# Nanobody mutants modelled against ribonuclease VapC22

The target is ribonuclease VapC22 from Moraxella.

Target sequence: MLLLDTHIWIYWQNQQKLPQNIVNEIQNADGLAVSIISCWEVAQLIRKGKVGLPIKLEYWIELATANVKILPINKEIALLSERLDFHHKDPADRFIIATSIVYQMPVVSLDTVLPKYREIERLLIN

Starting nanobody, numbered sequentially along the chain: QVQLQESGGGLVQAGGSLRLSCAASGNVDSLWLMGWYRQAPGKEREFVAAILLSGSTVYADSVKGRFTISRDNAKNTVYLQMNSLKPEDTAVYYCASLVYGYWGQGTQVTVSS

A model of the two together, with the target as the first chain:
């Protein structure tokens, strides 16, 4: 089971180009997951004009979540997200990292800030 | 370049069924997200259903439980099985490759009372 960060999820779902090592990891995984916060992030990226989708967000979300498990933010994840070192300004990235730690689930990301979190050193796929 | 050819439209009584087909040719990389839209006279084109290359589907609320989208990837063909048809389903139905905006010519579906 691999946790995808929001941008990896969008690129994978829309068949946009990803590095071959990332493609291989996703293809060989037993399953894929995303945080519920990634659903919020997609909506925010569209509102800010940073991402375009081929169909309306409500339909894209249904398709994009049909093949992945959506992980909720429980109180353990919420509290941990605030105990991490503050390398990200945006809390959404800390929620994703906290989800990876709490579930002990490898996280796939190309974000250059994620390697700064010592807590995910053995969980990060990049 | 993708070409899309719809077929299977026609006249049917309310409560009846039709199966639409969409044969796709051209660059298969454009076929990973396929769908159906419809347009009734005097109305805007509306979403009906979509299907990923993987087989995952999504439907408009107005057709859930009555319509089924499917695909045969070996034939590059997408289907729309329409059951329990109502007069309000009367429209021109368009097949589309949704990522690149390729559209078919449309096929008329007319549901009579």
């Amino acid at each position: 089971m691999l946790l995808l960060d929001t941008h990896i999820w969008i690129y994978w779902q829309n068949q946009q180009k990803l590095p071959q090592n990332i493609v291989n990891e996703i293809q060989n995984a037993d399953g894929l997951a995303v945080s519920i916060i990634s659903c919020w992030e997609v909506a925010q990226l569209i509102r800010k004009g940073k991402v375009g989708l081929p169909i309306k967000l409500e339909y894209w979300i249904e398709l994009a979540t049909a093949n992945v498990k959506i992980l909720p933010i429980n109180k353990e994840i919420a509290l941990l997200s605030e105990r991490l070192d503050f390398h990200h300004k945006d809390p959404a990235d800390r929620f994703i990292i906290a989800t990876s730690i709490v579930y002990q689930m490898p996280v796939v990301s190309l974000d250059t800030v994620l390697p700064k979190y010592r807590e995910i050193e053995r969980l990060l796929i990049n | 370049q993708v070409q899309l050819q719809e077929s299977g439209g026609g006249l049917v009584q309310a409560g009846g069924s039709l199966r639409l087909s969409c044969a796709a040719s051209g660059n298969v990389d454009s076929l990973w997200l396929m769908g159906w839209y419809r347009q009734a006279p005097g109305k805007e084109r509306e979403f009906v259903a979509a299907i990923l290359l993987s087989g995952s589907t999504v439907y408009a609320d107005s057709v859930k439980g009555r319509f089924t989208i499917s695909r045969d990837n070996a034939k590059n063909t997408v289907y729309l099985q329409m059951n329990s048809l109502k007069p309000e389903d009367t429209a021109v139905y368009y097949c589309a490759s949704l990522v690149y905006g390729y559209w078919g010519q449309g096929t008329q579906v007319t549901v009579s009372s």

Every structure and binding outcome described here is computed, not measured.

## Leu98Trp

Leu98Trp, in CDR3, is predicted to weaken binding greatly relative to the starting design, which serves as the baseline. Leu98 rests against Ile55 in a target loop, whereas the mutant yields no reliable bound structure. The larger, rigid indole may not fit where leucine does.

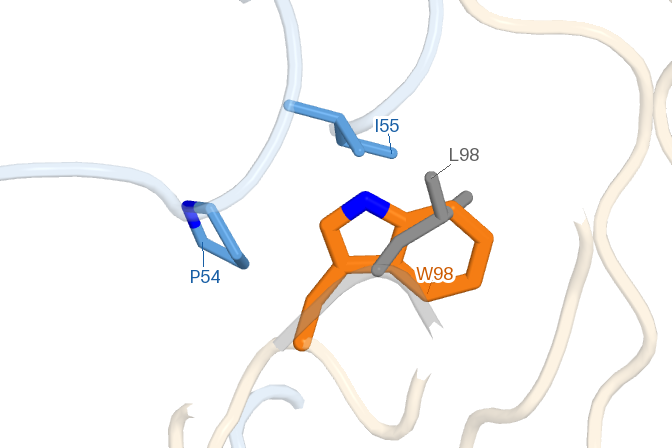
Leu98Trp beside target Pro54 and Ile55, with the old side chain gray, the new one orange and target residues blue. Dashes in these pictures mark polar contacts in a single prediction; only those that persist from model to model count as bonds in the text.

## Val58Ser

Val58Ser, in CDR2, also brings a large predicted loss of binding. Val58 lies against Tyr59, Glu62 and Leu63 on a target helix, and with serine the complex cannot be modelled with confidence. A small hydroxyl-bearing side chain is probably a poor substitute for branched hydrocarbon on this surface.

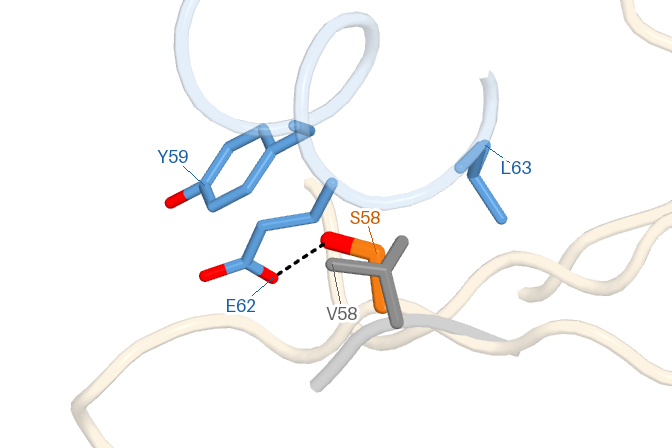
Val58Ser with target Tyr59, Glu62 and Leu63.

## Leu98Arg

Leu98Arg is predicted to weaken binding. The leucine contact with target Ile55 gives way to an uncertain binding orientation. A long, charged side chain plausibly suits this nonpolar neighbor less well.

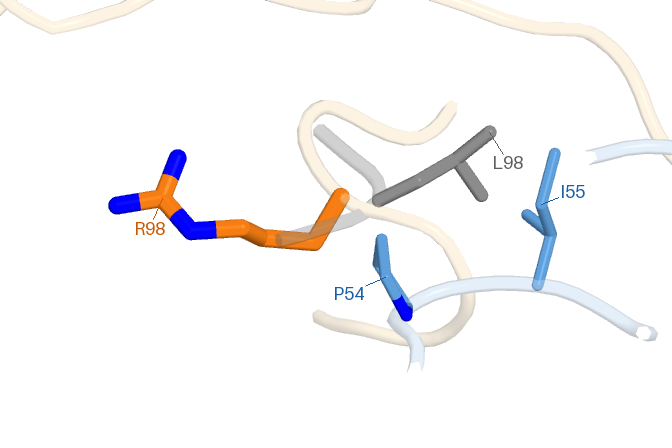
Leu98Arg, laid onto the baseline pose, with target Pro54 and Ile55.

## Val99Asn

With Val99Asn in CDR3, predicted binding strengthens. Val99 packs against target Pro54, while the polar asparagine only grazes it, so the contacts do not explain the gain. This mutant becomes the baseline.

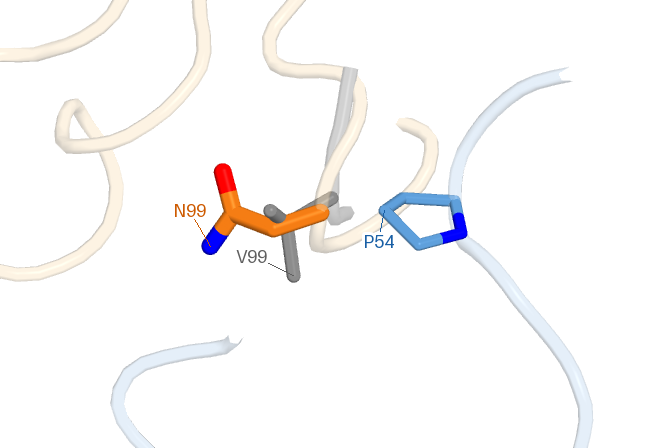
Val99Asn next to target Pro54.

## Trp32Leu/Thr57Tyr

Trp32Leu/Thr57Tyr leaves predicted binding essentially unchanged. In CDR1, Trp32 contacts target Asn14 and Gln15, and the smaller leucine keeps only Gln15. In CDR2, threonine and tyrosine at position 57 both just brush target Leu63. The two changes may each be neutral or may offset one another, and neither is kept.

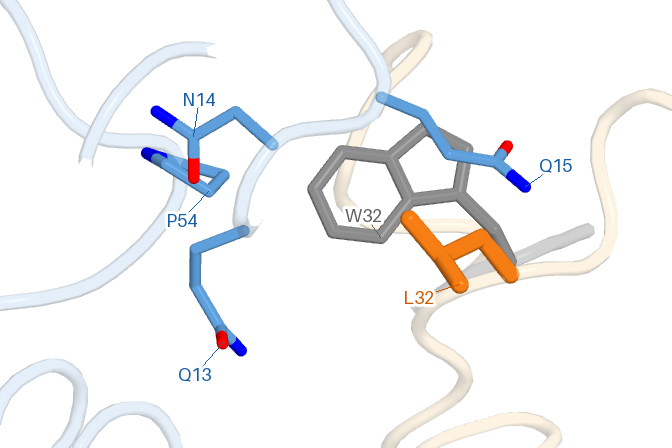
Trp32Leu with target Gln13, Asn14, Gln15 and Pro54.

## Leu52Tyr/Leu98Arg

Leu52Tyr/Leu98Arg is predicted to weaken binding sharply. In the baseline, Leu52 of CDR2 meets target Leu63 and Leu98 meets target Ile55, but the mutant has no dependable docked position. Arginine was already unfavorable alone, so the share due to the bulkier tyrosine is unclear.

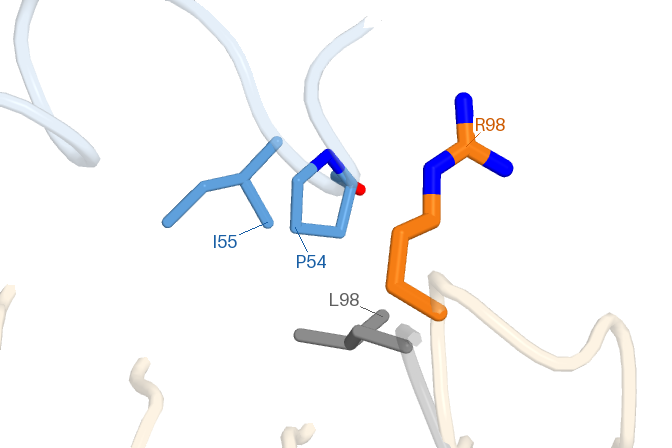
Leu98Arg, laid onto the baseline pose, near target Pro54 and Ile55.

## Tyr59Val

Tyr59Val, in the nanobody's CDR2, weakens predicted binding. Both side chains make only marginal contact with the target's own Tyr59, so the interface offers no clear explanation. The aromatic ring may instead support the nanobody's local structure. The baseline retains tyrosine.

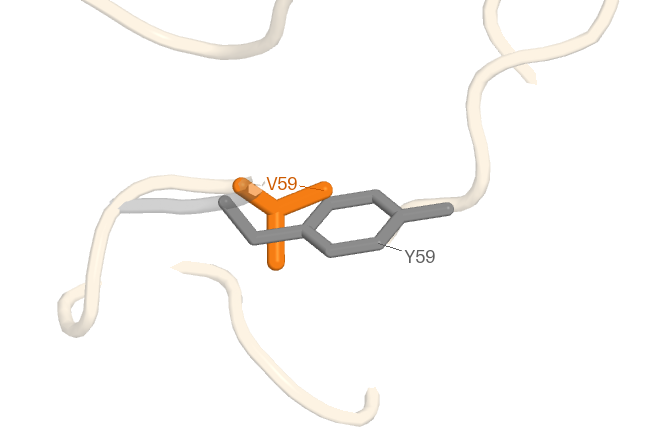
Tyr59Val on the nanobody, with no target residue close enough to be drawn.

## Leu53Trp/Ser56Ala

The CDR2 pair Leu53Trp/Ser56Ala is predicted to strengthen binding. Leu53 has no persistent target contact, but tryptophan reaches target Trp12 and Gln15 and hydrogen-bonds to the backbone of Gln13. Ala56 settles against target Leu63, which serine only skimmed, and nanobody Trp32 gains contact with target Pro54.

An indole offers both a broad packing face and an NH donor, while alanine's methyl group suits a leucine neighbor. Either change could contribute, and both enter the baseline.

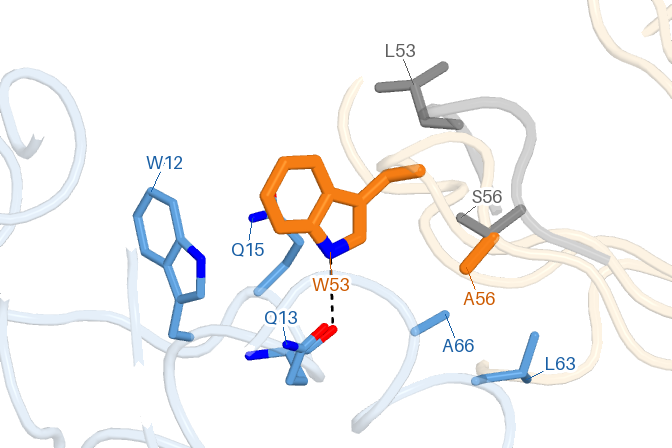
Leu53Trp/Ser56Ala with target Trp12, Gln13, Gln15, Leu63 and Ala66.

## Ala56Ser/Leu98Thr

Predicted binding weakens with Ala56Ser/Leu98Thr. Ser56 maintains the packing against target Leu63 and adds a hydrogen bond to its backbone. Leu98 lightly touches target Pro54 and Ile55, and the shorter threonine grazes only Pro54.

In CDR1, Trp32 loses a hydrogen bond to the backbone of target Asn14, and Leu33 loses its packing against target Pro54. These losses may outweigh the new bond, although they cannot be assigned to either change. The baseline stands.

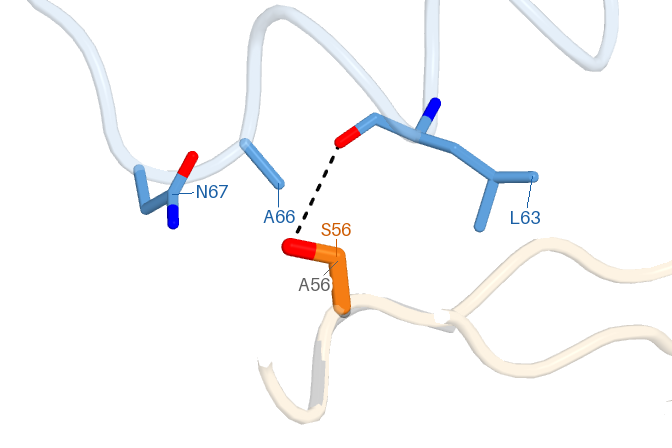
Ala56Ser with target Leu63, Ala66 and Asn67.

## Leu52Met/Ser54Asp

Leu52Met/Ser54Asp, both in CDR2, is predicted to strengthen binding. The flexible methionine preserves leucine's nonpolar contact with target Leu63. Ser54 has only glancing contact with Asn67 in a target loop, whereas Asp54 hydrogen-bonds to it through both backbone and side chain.

A carboxylate is a good acceptor for an asparagine amide, which offers a plausible reason for the gain, though neither change is tested alone. Both are carried into the baseline.

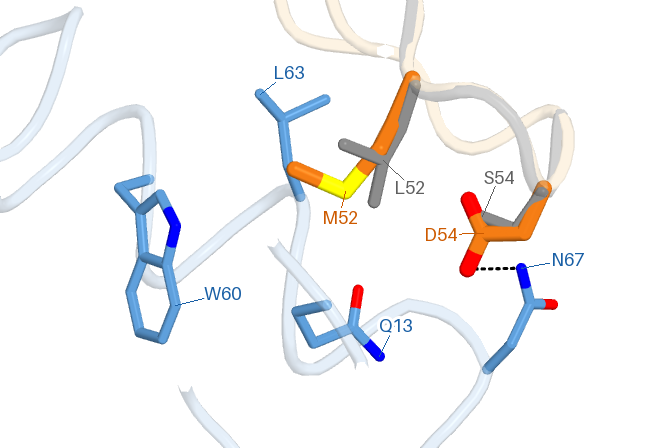
Leu52Met/Ser54Asp with target Gln13, Trp60, Leu63 and Asn67.

## Ala50Asn/Asn99Leu

For Ala50Asn/Asn99Leu, the prediction is much weaker binding. Ala50 of CDR2 sits at the fringe of target Ile55 and Leu63, and Asn99 at that of target Pro54. The mutant cannot be placed reliably on the target. Asparagine may crowd the nonpolar space by position 50, or leucine may undo the benefit of Asn99. Neither change is retained.

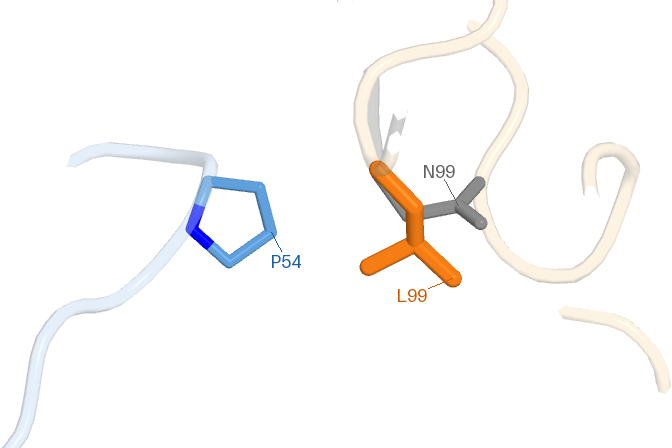
Asn99Leu, laid onto the baseline pose, beside target Pro54.

## Asp54Glu/Leu98Lys

Asp54Glu/Leu98Lys is predicted to weaken binding substantially. Glutamate keeps the charge but loses the hydrogen bonds to target Asn67 and finds no stable partner. Lys98 packs against target Pro54, in place of leucine's light contact with Pro54 and Ile55.

Nanobody Trp32 and Trp53 also lose their bonds to the target backbone, and Trp53 leaves target Trp12. Side-chain length may matter at position 54, but the lysine could also be responsible, since every replacement of Leu98 has accompanied a predicted loss.

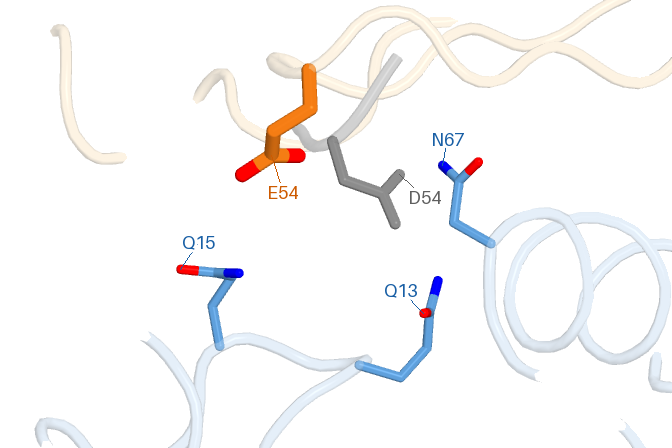
Asp54Glu with target Gln13, Gln15 and Asn67.

## Leu33Val/Val58Ala

A large drop in predicted binding follows Leu33Val/Val58Ala. Leu33 packs against target Pro54 and Ile55, while the shorter valine only skims target Pro54 and Leu63. Ala58 keeps valine's partners, target Tyr59, Glu62 and Leu63, and nanobody Met52 gains contact with target Gln13. Both changes remove hydrocarbon, so looser packing is a likely cause even where the same residues still touch.

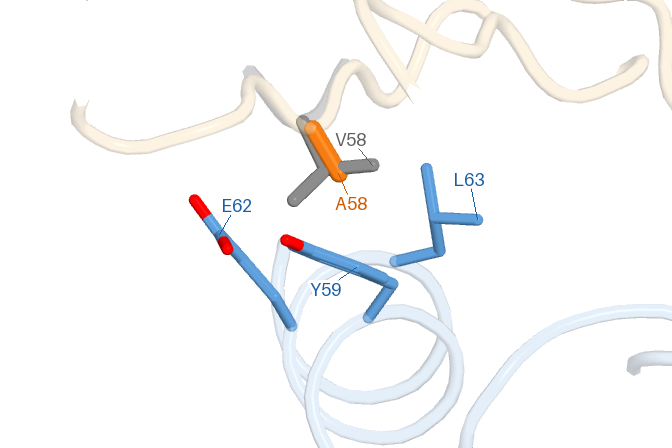
Val58Ala with target Tyr59, Glu62 and Leu63.

## Leu33Ser/Met52Phe

Leu33Ser/Met52Phe is predicted to weaken binding markedly, and the nanobody docks differently. Ser33 gives up target Pro54 and Ile55 for a faint contact with Glu62. Phe52 spreads across target Tyr59, Glu62 and Leu63, where methionine packed only against Leu63. Loss of the leucine, the bulk of the ring, or both may displace the nanobody.

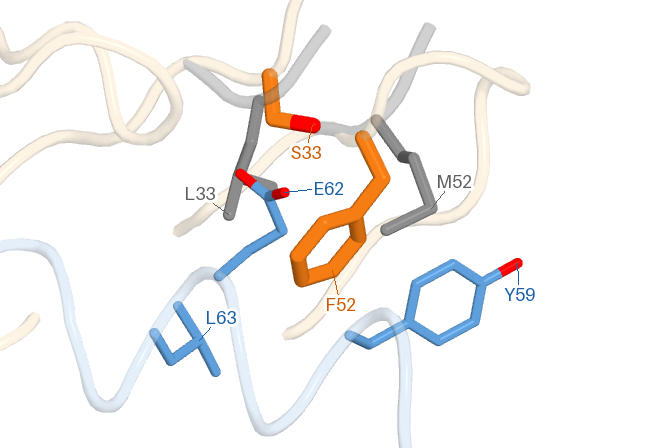
Leu33Ser/Met52Phe with target Tyr59, Glu62 and Leu63, the baseline nanobody being laid onto the new pose.

## Trp53Leu

The reversion Trp53Leu is predicted to weaken binding greatly. Leucine reproduces neither the packing against target Trp12 and Gln15 nor the hydrogen bond to the Gln13 backbone. Nanobody Trp32 also loses its bond to target Asn14 and its contact with Pro54, and framework Phe47 separates from target Ile55.

New contacts of Met52 with target Gln13 and Leu98 with target Ile55 do not compensate. This single change isolates the value of Trp53, which appears to steady the wider interface and stays in the baseline.

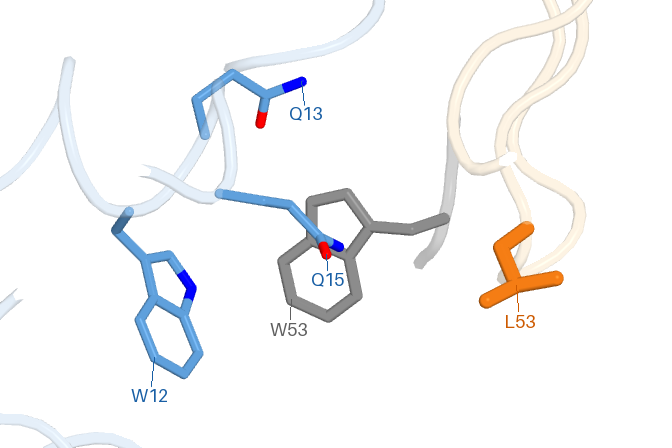
Trp53Leu with target Trp12, Gln13 and Gln15.

## Trp32Tyr/Met52Leu

Trp32Tyr/Met52Leu gives weaker predicted binding. Tyrosine keeps contact with target Gln15, loses packing against Asn14 and Pro54, and bonds to the backbone of Gln13 instead of Asn14. Leu52 contacts target Leu63 as methionine does.

Nanobody Leu98 gains packing against target Ile55, but Leu33 and Phe47 lose theirs, and Trp53 parts from target Trp12. The interface seems to shift unfavorably, though neither change can be singled out, and an earlier mutant tolerated leucine at position 32. Neither is kept.

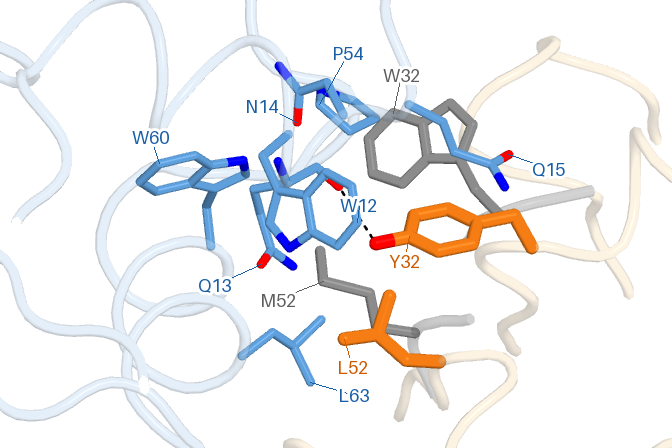
Trp32Tyr/Met52Leu with target Trp12, Gln13, Asn14, Gln15, Pro54, Trp60 and Leu63.

## The resulting design

The best design carries Leu52Met/Leu53Trp/Ser54Asp/Ser56Ala/Val99Asn. It is predicted to bind much more strongly than the starting nanobody, and its interface is modelled with confidence.

Final sequence: QVQLQESGGGLVQAGGSLRLSCAASGNVDSLWLMGWYRQAPGKEREFVAAIMWDGATVYADSVKGRFTISRDNAKNTVYLQMNSLKPEDTAVYYCASLNYGYWGQGTQVTVSS

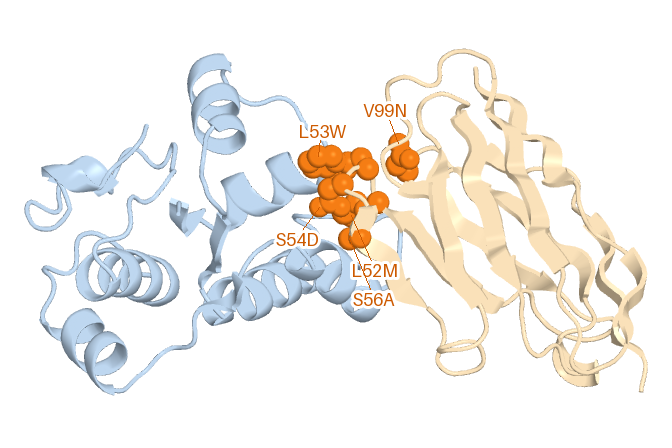
The whole final complex, with the target pale blue, the nanobody pale orange and side chains that differ from the start as orange spheres.

## What the predictions favor for VapC22

The predictions favor a nonpolar contact surface with hydrogen bonds alongside it. Nanobody Met52, Ala56 and Val58 cover the target helix at Leu63, with Val58 also reaching Tyr59 and Glu62. Leu33 meets the target's Pro54–Ile55 loop, and Phe47 spans target Ile55 and Tyr59.

Against target residues 12–15, the clearest preference is for tryptophan at position 53, which combines broad packing with a bond to the target backbone. Trp32 makes similar contacts, with less evidence that it is essential. Aspartate at position 54 suits target Asn67. Leu98, Asn99 and the nanobody's Tyr59 are also favored despite their light contacts.

The predictions argue against serine at position 58, tryptophan or arginine at 98, leucine at 53 and valine at 59. Paired changes suggest, less firmly, avoiding smaller residues at 33, aromatic rings at 52, asparagine at 50 and glutamate at 54.